Researcher: The surface this nanobody covers on a Bacteroidales acyl carrier protein combines helices, an acidic loop and several hydrophobic side chains.

The target is: MEFDEIKAIAFMRANSGIDTTAYDDDQLLNIIDIIWDFYEENGLLDIDADEEMDDEEDILDDLVAYATRMLKKDKQAKVDSLHIKPLIEAEIAYEQTLEPS

The starting binder is: EVQLVESGGGLVQAGGSLRLSCVASGIGANIDLMAWYRQPPGNERDWVATIIEGGAVYADSVKGRFTVSRDNAKNTLYLQMNSLEPEDTATYYCWDVLRRIWGQGTLVTVSS

The predicted pose of the binder on its target:
């Protein structure tokens, strides 16, 4: 199955455990884009990408730190820093509903 | 090297229960963002559940019957399976989502 941004946003709203009514769809799309940028920069988009990250690393912490930096640089993003990790985890959980594709 | 080892599979009658375990070991091992998958005989792997900080997300086919939990002190993820049906017959795998590491699998057979 292929990634669908509309379904991903709906999944994030339903499953992040936070109240997302303060965020419009563009704010959630920005988080999705940041996650995919992280995947690309770290070689996680390739099927054979298992050598890109050291399995000793806390990859989730790295992604959350990356997203925090990117959202802080973008003053229009306006995402509460306490919401970043739950929103990221919900998006990644959506990705698991699609595997294996 | 991080390794995931599932256990607890076996043969059970329909309506029964099993608890699966997934132990993460090795340098850097943790159970931060983990999922359960299952592969029915002759079929593709299907997503079962994902555990995240805010709770767990379940496939519609297992909601209300399966529960994921974790013991961080033991680096162990659990899958409690209740009200088992023959359609739940599969090899169950735990998956480290971001490291992309599969366990070896544990076979669950539900007889009618």
């Amino acid at each position: 199955m292929e990634f669908d941004e509309i379904k991903a946003i709906a999944f994030m709203r339903a499953n992040s455990g936070i109240d997302t009514t303060a965020y419009d769809d563009d704010q959630l799309l920005n988080i999705i884009d940041i996650i995919w940028d992280f995947y690309e920069e770290n070689g996680l988009l390739d099927i054979d990408a298992d050598e890109e990250m050291d399995d000793e690393e806390d990859i989730l912490d790295d992604l959350v730190a990356y997203a925090t930096r990117m959202l802080k640089k973008d003053k229009q993003a306006k995402v509460d820093s306490l919401h970043i990790k739950p929103l990221i985890e919900a998006e990644i959980a959506y990705e698991q509903t699609l595997e294996p594709s | 090297e991080v390794q995931l080892v599932e256990s607890g599979g076996g043969l059970v009658q329909a309506g029964g229960s099993l608890r699966l375990s997934c132990v993460a070991s090795g340098i850097g091992a943790n159970i931060d963002l983990m999922a359960w998958y299952r592969q029915p005989p002759g079929n593709e792997r299907d997503w079962v559940a994902t555990i995240i900080e805010g709770g767990a997300v379940y496939a519609d086919s297992v909601k209300g019957r399966f529960t994921v939990s974790r013991d961080n002190a033991k680096n162990t993820l659990y899958l409690q399976m209740n009200s088992l049906e023959p359609e739940d017959t599969a090899t169950y795998y735990c998956w480290d989502v971001l490291r992309r590491i599969w366990g070896q699998g544990t076979l669950v057979t539900v007889s009618s």

Modeller: Every structure here is predicted, and every binding outcome is computed from those structures rather than measured. Numbering runs sequentially along each chain, not by an antibody scheme. Each step edits the incumbent, the best binder so far.

Researcher: After arginine 99 to lysine in CDR3, does the binder attach better?

Modeller: No, it is predicted to attach about as before, so the incumbent stays. Arginine hydrogen-bonds to the backbone of target Asp55 and Glu57. Lysine keeps the Glu57 bond, the contact with Asp55 and the positive charge, which may be enough beside this acidic loop.

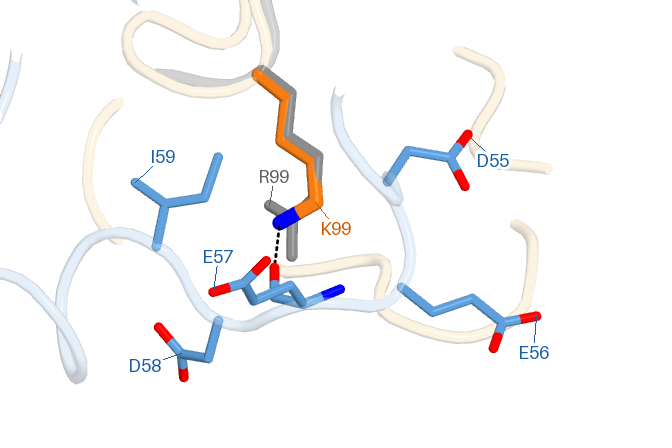
Arginine 99 to lysine, with the old side chain gray, the new one orange and target residues Asp55 to Ile59 blue. Dashes in these pictures mark polar contacts in a single prediction; the discussion ignores those that don't recur across predictions.

Researcher: What is the expected outcome of isoleucine 27 to valine in CDR1 with leucine 98 to valine in CDR3?

Modeller: Binding is likely to be greatly impaired. In the incumbent, Ile27 rests against target Glu56, and Leu98 against a hydrophobic patch of target Ile59, Leu60 and Ile92. Shortening both may loosen the fit, but the variant cannot be placed reliably, and neither edit can be blamed alone.

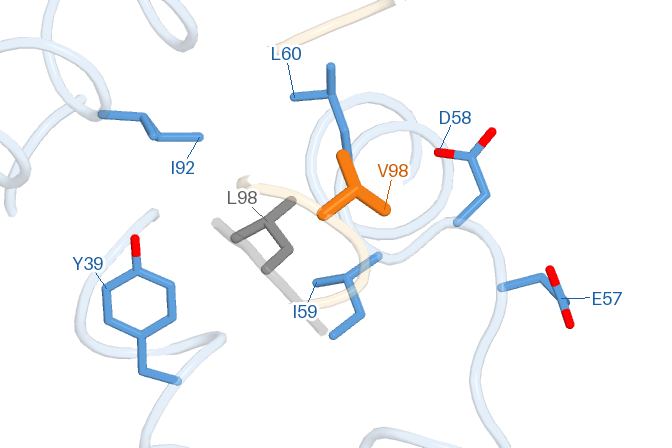
Leucine 98 to valine near target Ile59, Leu60 and Ile92.

Researcher: Does isoleucine 52 to leucine in CDR2, with arginine 100 to lysine in CDR3, cost us anything?

Modeller: Yes, a great deal of predicted binding. Leucine still touches target Glu89, as isoleucine does. Arginine lies against target Leu44 and hydrogen-bonds to its backbone, whereas lysine finds no lasting partner. That loss could matter, though the edits are not separated.

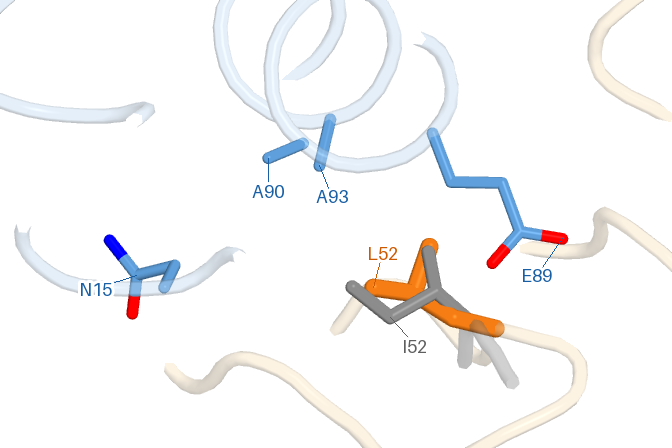
Isoleucine 52 to leucine near target Asn15, Glu89, Ala90 and Ala93.

Researcher: Does leucine 33 to phenylalanine in CDR1 do anything at all?

Modeller: Yes, it sharply weakens modelled binding. Leucine sits against target Leu60 and Ile92. An aromatic ring may be too bulky there, although no dependable arrangement of the complex emerges to show it.

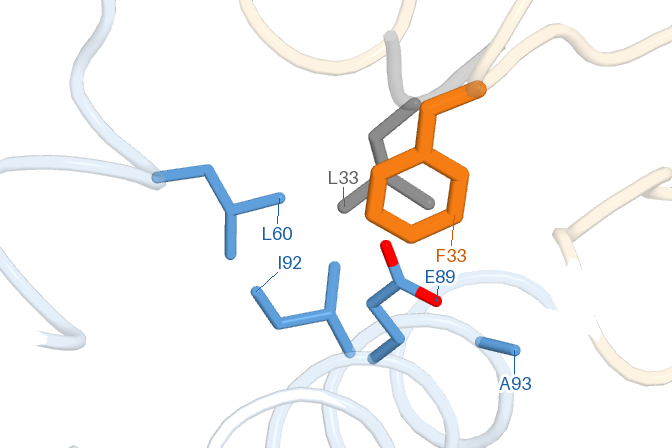
Leucine 33 to phenylalanine near target Leu60, Glu89 and Ile92.

Researcher: Verdict on isoleucine 31 to leucine in CDR1 with glycine 54 to serine in CDR2?

Modeller: Beneficial in the prediction, and both carry forward. Binder residue 31 has no stable target contact before or after. Glycine only grazes target Glu89, while serine, which brings a hydroxyl, hydrogen-bonds to the backbone of target Asn15. That bond is a plausible reason, but the gain belongs to the pair.

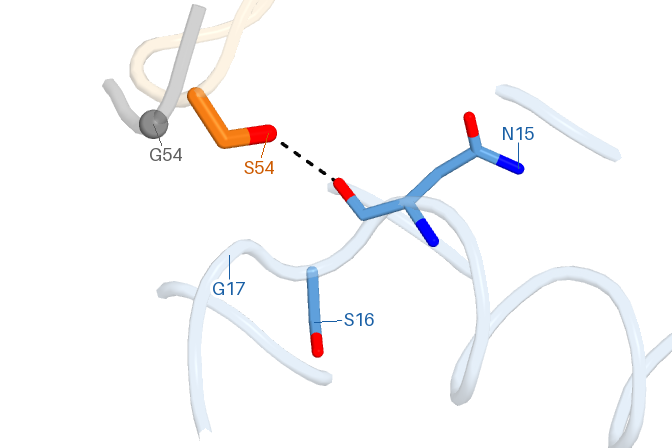
Glycine 54 to serine near target Asn15, Ser16 and Gly17.

Researcher: True or false: leucine 98 to threonine would impair recognition.

Modeller: True, predicted recognition suffers badly. Threonine hydrogen-bonds to target Asp58 and still touches Leu60, but gives up Ile59 and Ile92. Binder Val2 and Arg99 also lose hydrogen bonds to target Asp55, and binder Ile27 leaves target Glu56. Here the new bond apparently cannot repay those losses.

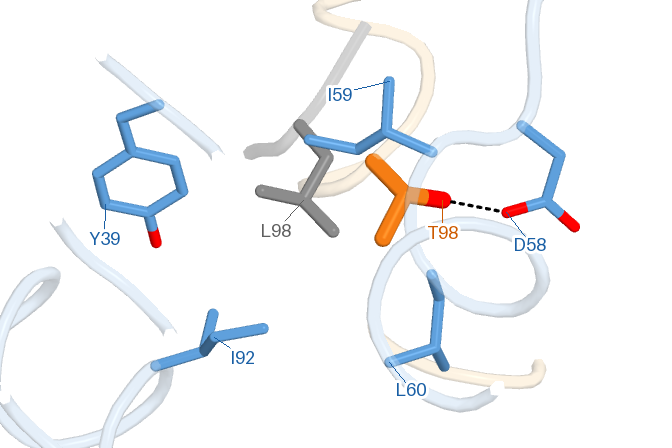
Leucine 98 to threonine near target Asp58, Ile59, Leu60 and Ile92.

Researcher: Does the binder attach better after arginine 100 to leucine?

Modeller: No, it is expected to attach less well. In this incumbent, arginine hydrogen-bonds to the backbone of target Leu44 and Asp46. Leucine instead leans on target Ala49 and Asp50. Its side chain offers neither hydrogen bonds nor charge, probably a poor trade among acidic neighbours.

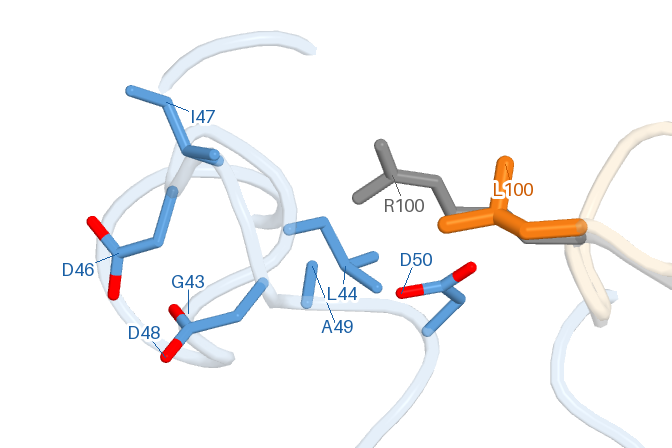
Arginine 100 to leucine near target Leu44, Asp46, Ala49 and Asp50.

Researcher: Report the expected outcome of arginine 100 to serine.

Modeller: Likely impaired relative to the incumbent. The same backbone bonds disappear, and no persistent contact replaces them. Serine is polar but presumably too short to reach.

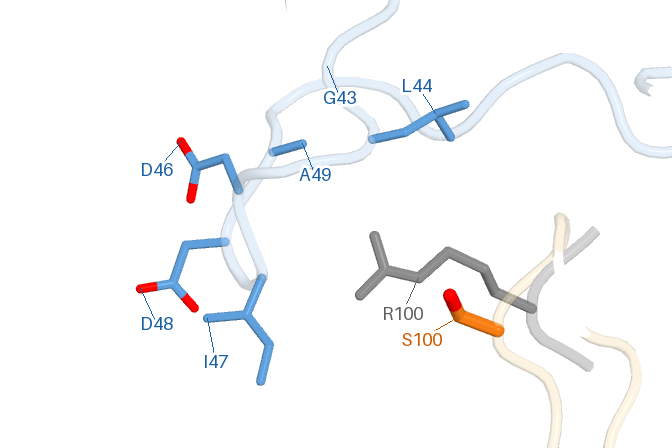
Arginine 100 to serine near target Leu44 and Asp46.

Researcher: Does leucine 33 to isoleucine cost any binding?

Modeller: No, it gains predicted binding and becomes the incumbent. Leucine by now touches only target Ile92, while isoleucine meets Leu60 and Glu89 as well. The two are equal in size, so branching nearer the backbone seems to fit this surface better.

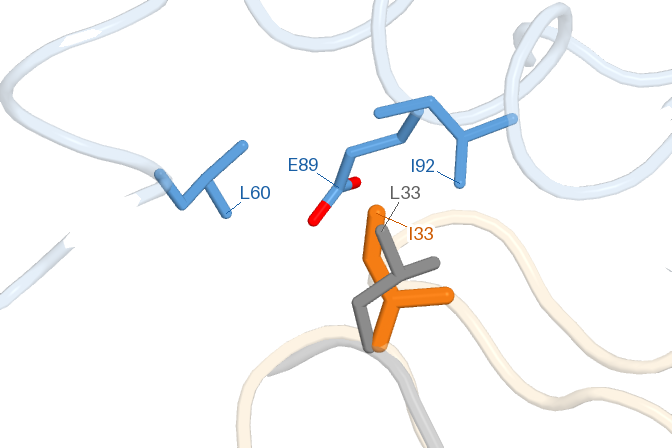
Leucine 33 to isoleucine near target Leu60, Glu89 and Ile92.

Researcher: Does leucine 98 to valine do anything on its own?

Modeller: Yes, it weakens computed binding. Valine keeps target Leu60 but loses Ile59 and Ile92, and binder Arg99 loses its hold on target Asp55 and Glu57. Binder Trp95 gains a hydrogen bond to target Gln96, apparently too little compensation for the thinner coverage of the hydrophobic patch.

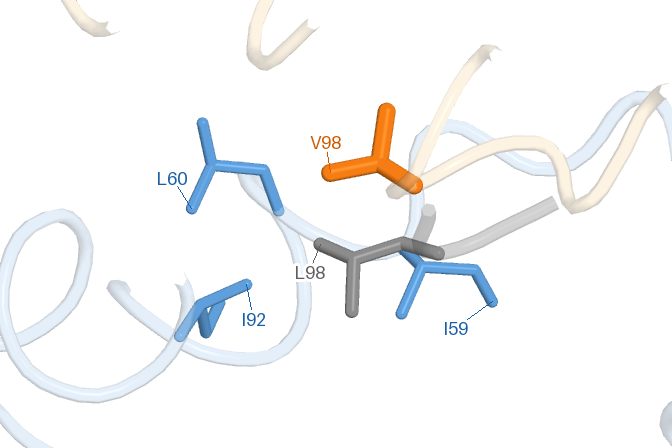
Leucine 98 to valine beside target Ile59, Leu60 and Ile92.

Researcher: Verdict on aspartate 32 to asparagine in CDR1 with leucine 98 to threonine?

Modeller: Predicted to be beneficial, so both join the incumbent. Aspartate puts a negative charge close to target Asp58. Neutral asparagine hydrogen-bonds to it instead, and keeps contact with target Leu60. Threonine gives up target Ile92 but retains Ile59 and Leu60, bonds to Asp58, and makes a backbone-to-backbone hydrogen bond with Ile59.

Elsewhere, binder Trp95 gains a bond to target Gln96, binder Val2 and Arg99 release target Asp55, and binder Glu1 meets the like-charged target Glu56.

Researcher: How does that square with the earlier threonine step?

Modeller: Removing the repulsion may let threonine settle against the acidic loop. But the binder now also carries Ile33, and asparagine never appears as a lone edit, so the credit cannot be divided.

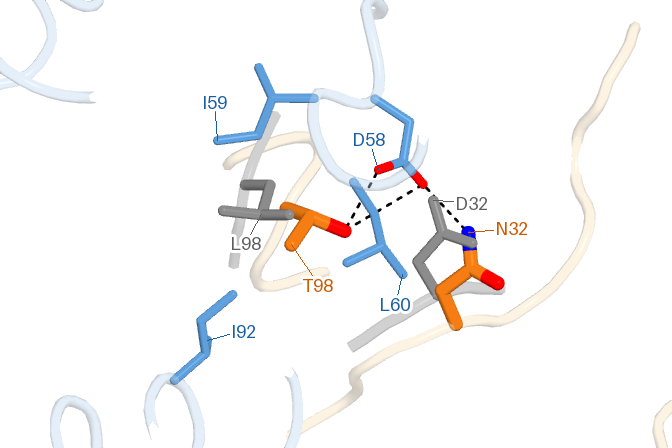
Leucine 98 to threonine and aspartate 32 to asparagine near target Asp58, Ile59, Leu60 and Ile92.

Researcher: True or false: serine 54 to proline would impair recognition.

Modeller: True, and the predicted loss is large. Proline, which cannot donate a hydrogen bond, trades the bond to target Asn15 for contact with Gly17. Binder Glu53 loses its backbone bond to target Glu89, though binder Ile52 picks up target Asn15 and Ala93. The rigid ring may reshape CDR2.

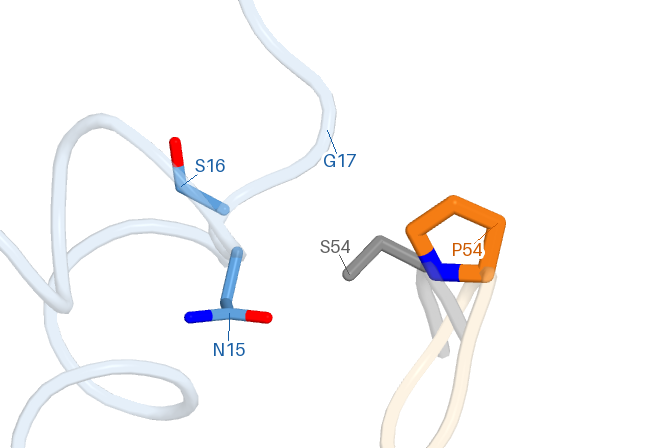
Serine 54 to proline near target Asn15, Ser16 and Gly17.

Researcher: Is attachment better after serine 54 to glutamate?

Modeller: No, modelled attachment is far poorer. Glutamate lies along target Ser16 and Gly17 without the bond to Asn15. Both replacements lose that bond, suggesting that a small donor suits this spot.

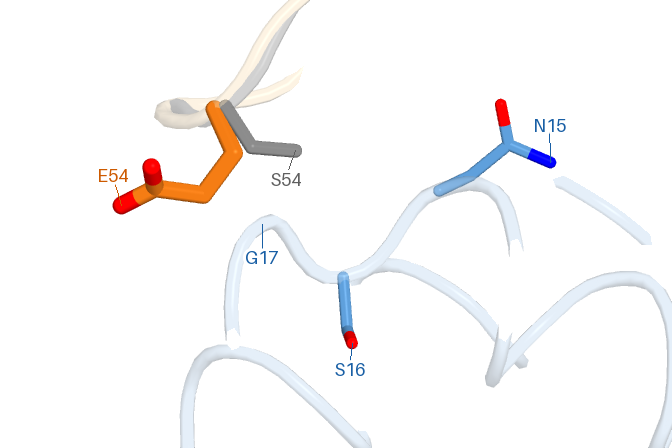
Serine 54 to glutamate near target Asn15, Ser16 and Gly17.

Researcher: What outcome is expected for arginine 100 to tyrosine?

Modeller: Likely comparable to the incumbent, which stays. Arginine now touches target Leu44 and forms a salt bridge with Asp50. Tyrosine loses the bridge but keeps Leu44 and adds target Ile59, so its broad ring may make up the difference through packing.

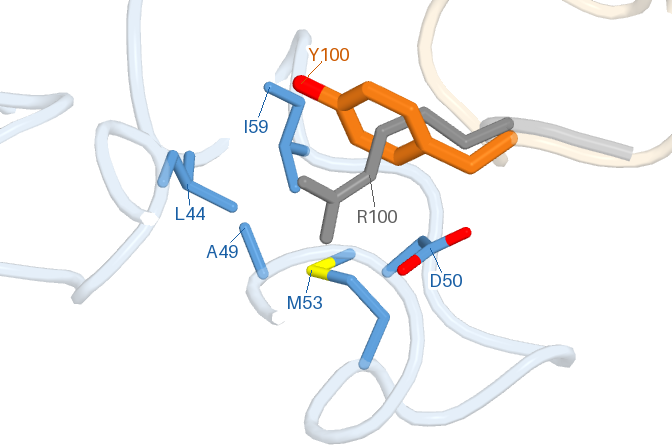
Arginine 100 to tyrosine near target Leu44, Asp50 and Ile59.

Researcher: Is there any cost to valine 57 to asparagine in CDR2 with arginine 99 to asparagine?

Modeller: Yes, a heavy one in predicted binding. Valine contacts target Phe11, while arginine lies against target Glu56 and Asp58, forming a salt bridge with the latter. Removing a hydrophobic side chain or a positive charge could each hurt, but the variant's placement is too uncertain to tell.

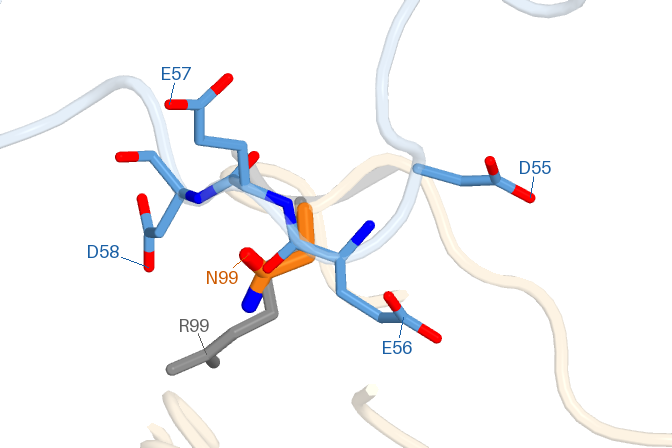
Arginine 99 to asparagine, overlaid on the earlier design's pose, near target Asp55 to Asp58.

Researcher: Does isoleucine 33 to arginine change binding at all?

Modeller: Yes, it is predicted to weaken it greatly. Isoleucine nestles against target Glu89 and Ile92, whereas the arginine variant has no trustworthy position. A long, charged side chain probably fits poorly here despite the nearby glutamate.

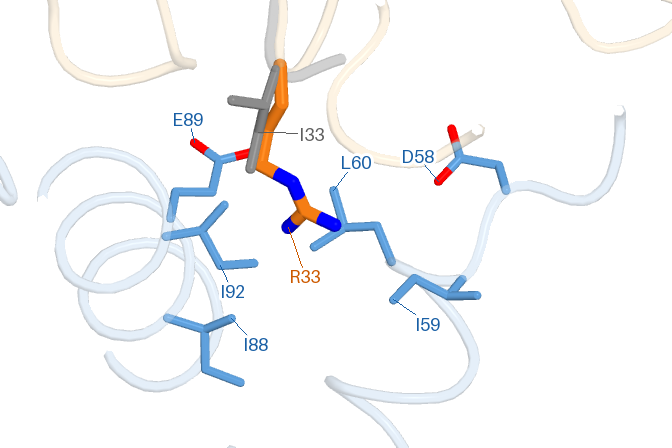
Isoleucine 33 to arginine, overlaid on the earlier design's pose, near target Leu60, Glu89 and Ile92.

Researcher: Which design is best overall?

Modeller: The one carrying Leu31, Asn32, Ile33, Ser54 and Thr98. Its interface is confidently modelled, and its predicted binding is far better than at the start.

Its sequence is: EVQLVESGGGLVQAGGSLRLSCVASGIGANLNIMAWYRQPPGNERDWVATIIESGAVYADSVKGRFTVSRDNAKNTLYLQMNSLEPEDTATYYCWDVTRRIWGQGTLVTVSS

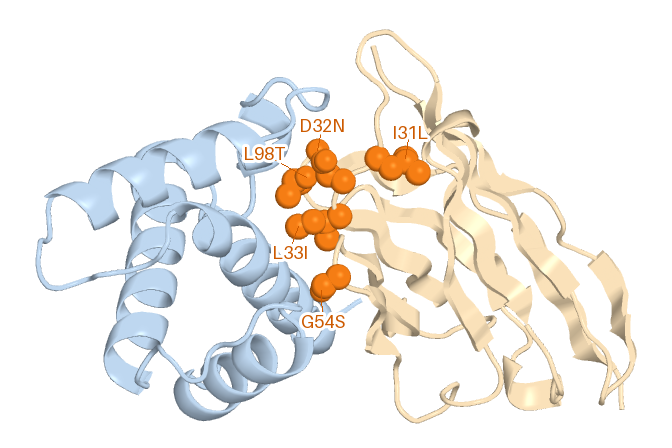
The whole final complex, with the target pale blue, the binder pale orange and side chains that differ from the start as orange spheres.

Researcher: What does this target want from a binder?

Modeller: The predictions favor a compact hydrophobic isoleucine at binder position 33, against target Ile92, and a small hydrogen-bond donor at 54, for the backbone of target Asn15. Around target Asp58, they favor neutral, polar Asn32 and Thr98 together, with a positive residue at 99. Binder position 100 suits a large side chain reaching target Leu44, either arginine or tyrosine. Binder Tyr37, Trp47, Trp95 and Val97 surround target Gln96, though no step tests them, and binder Val57 covers target Phe11.

In the binder, the predictions argue against phenylalanine or arginine at 33, proline or glutamate at 54, leucine or serine at 100, and shortening Leu98 while Asp32 remains.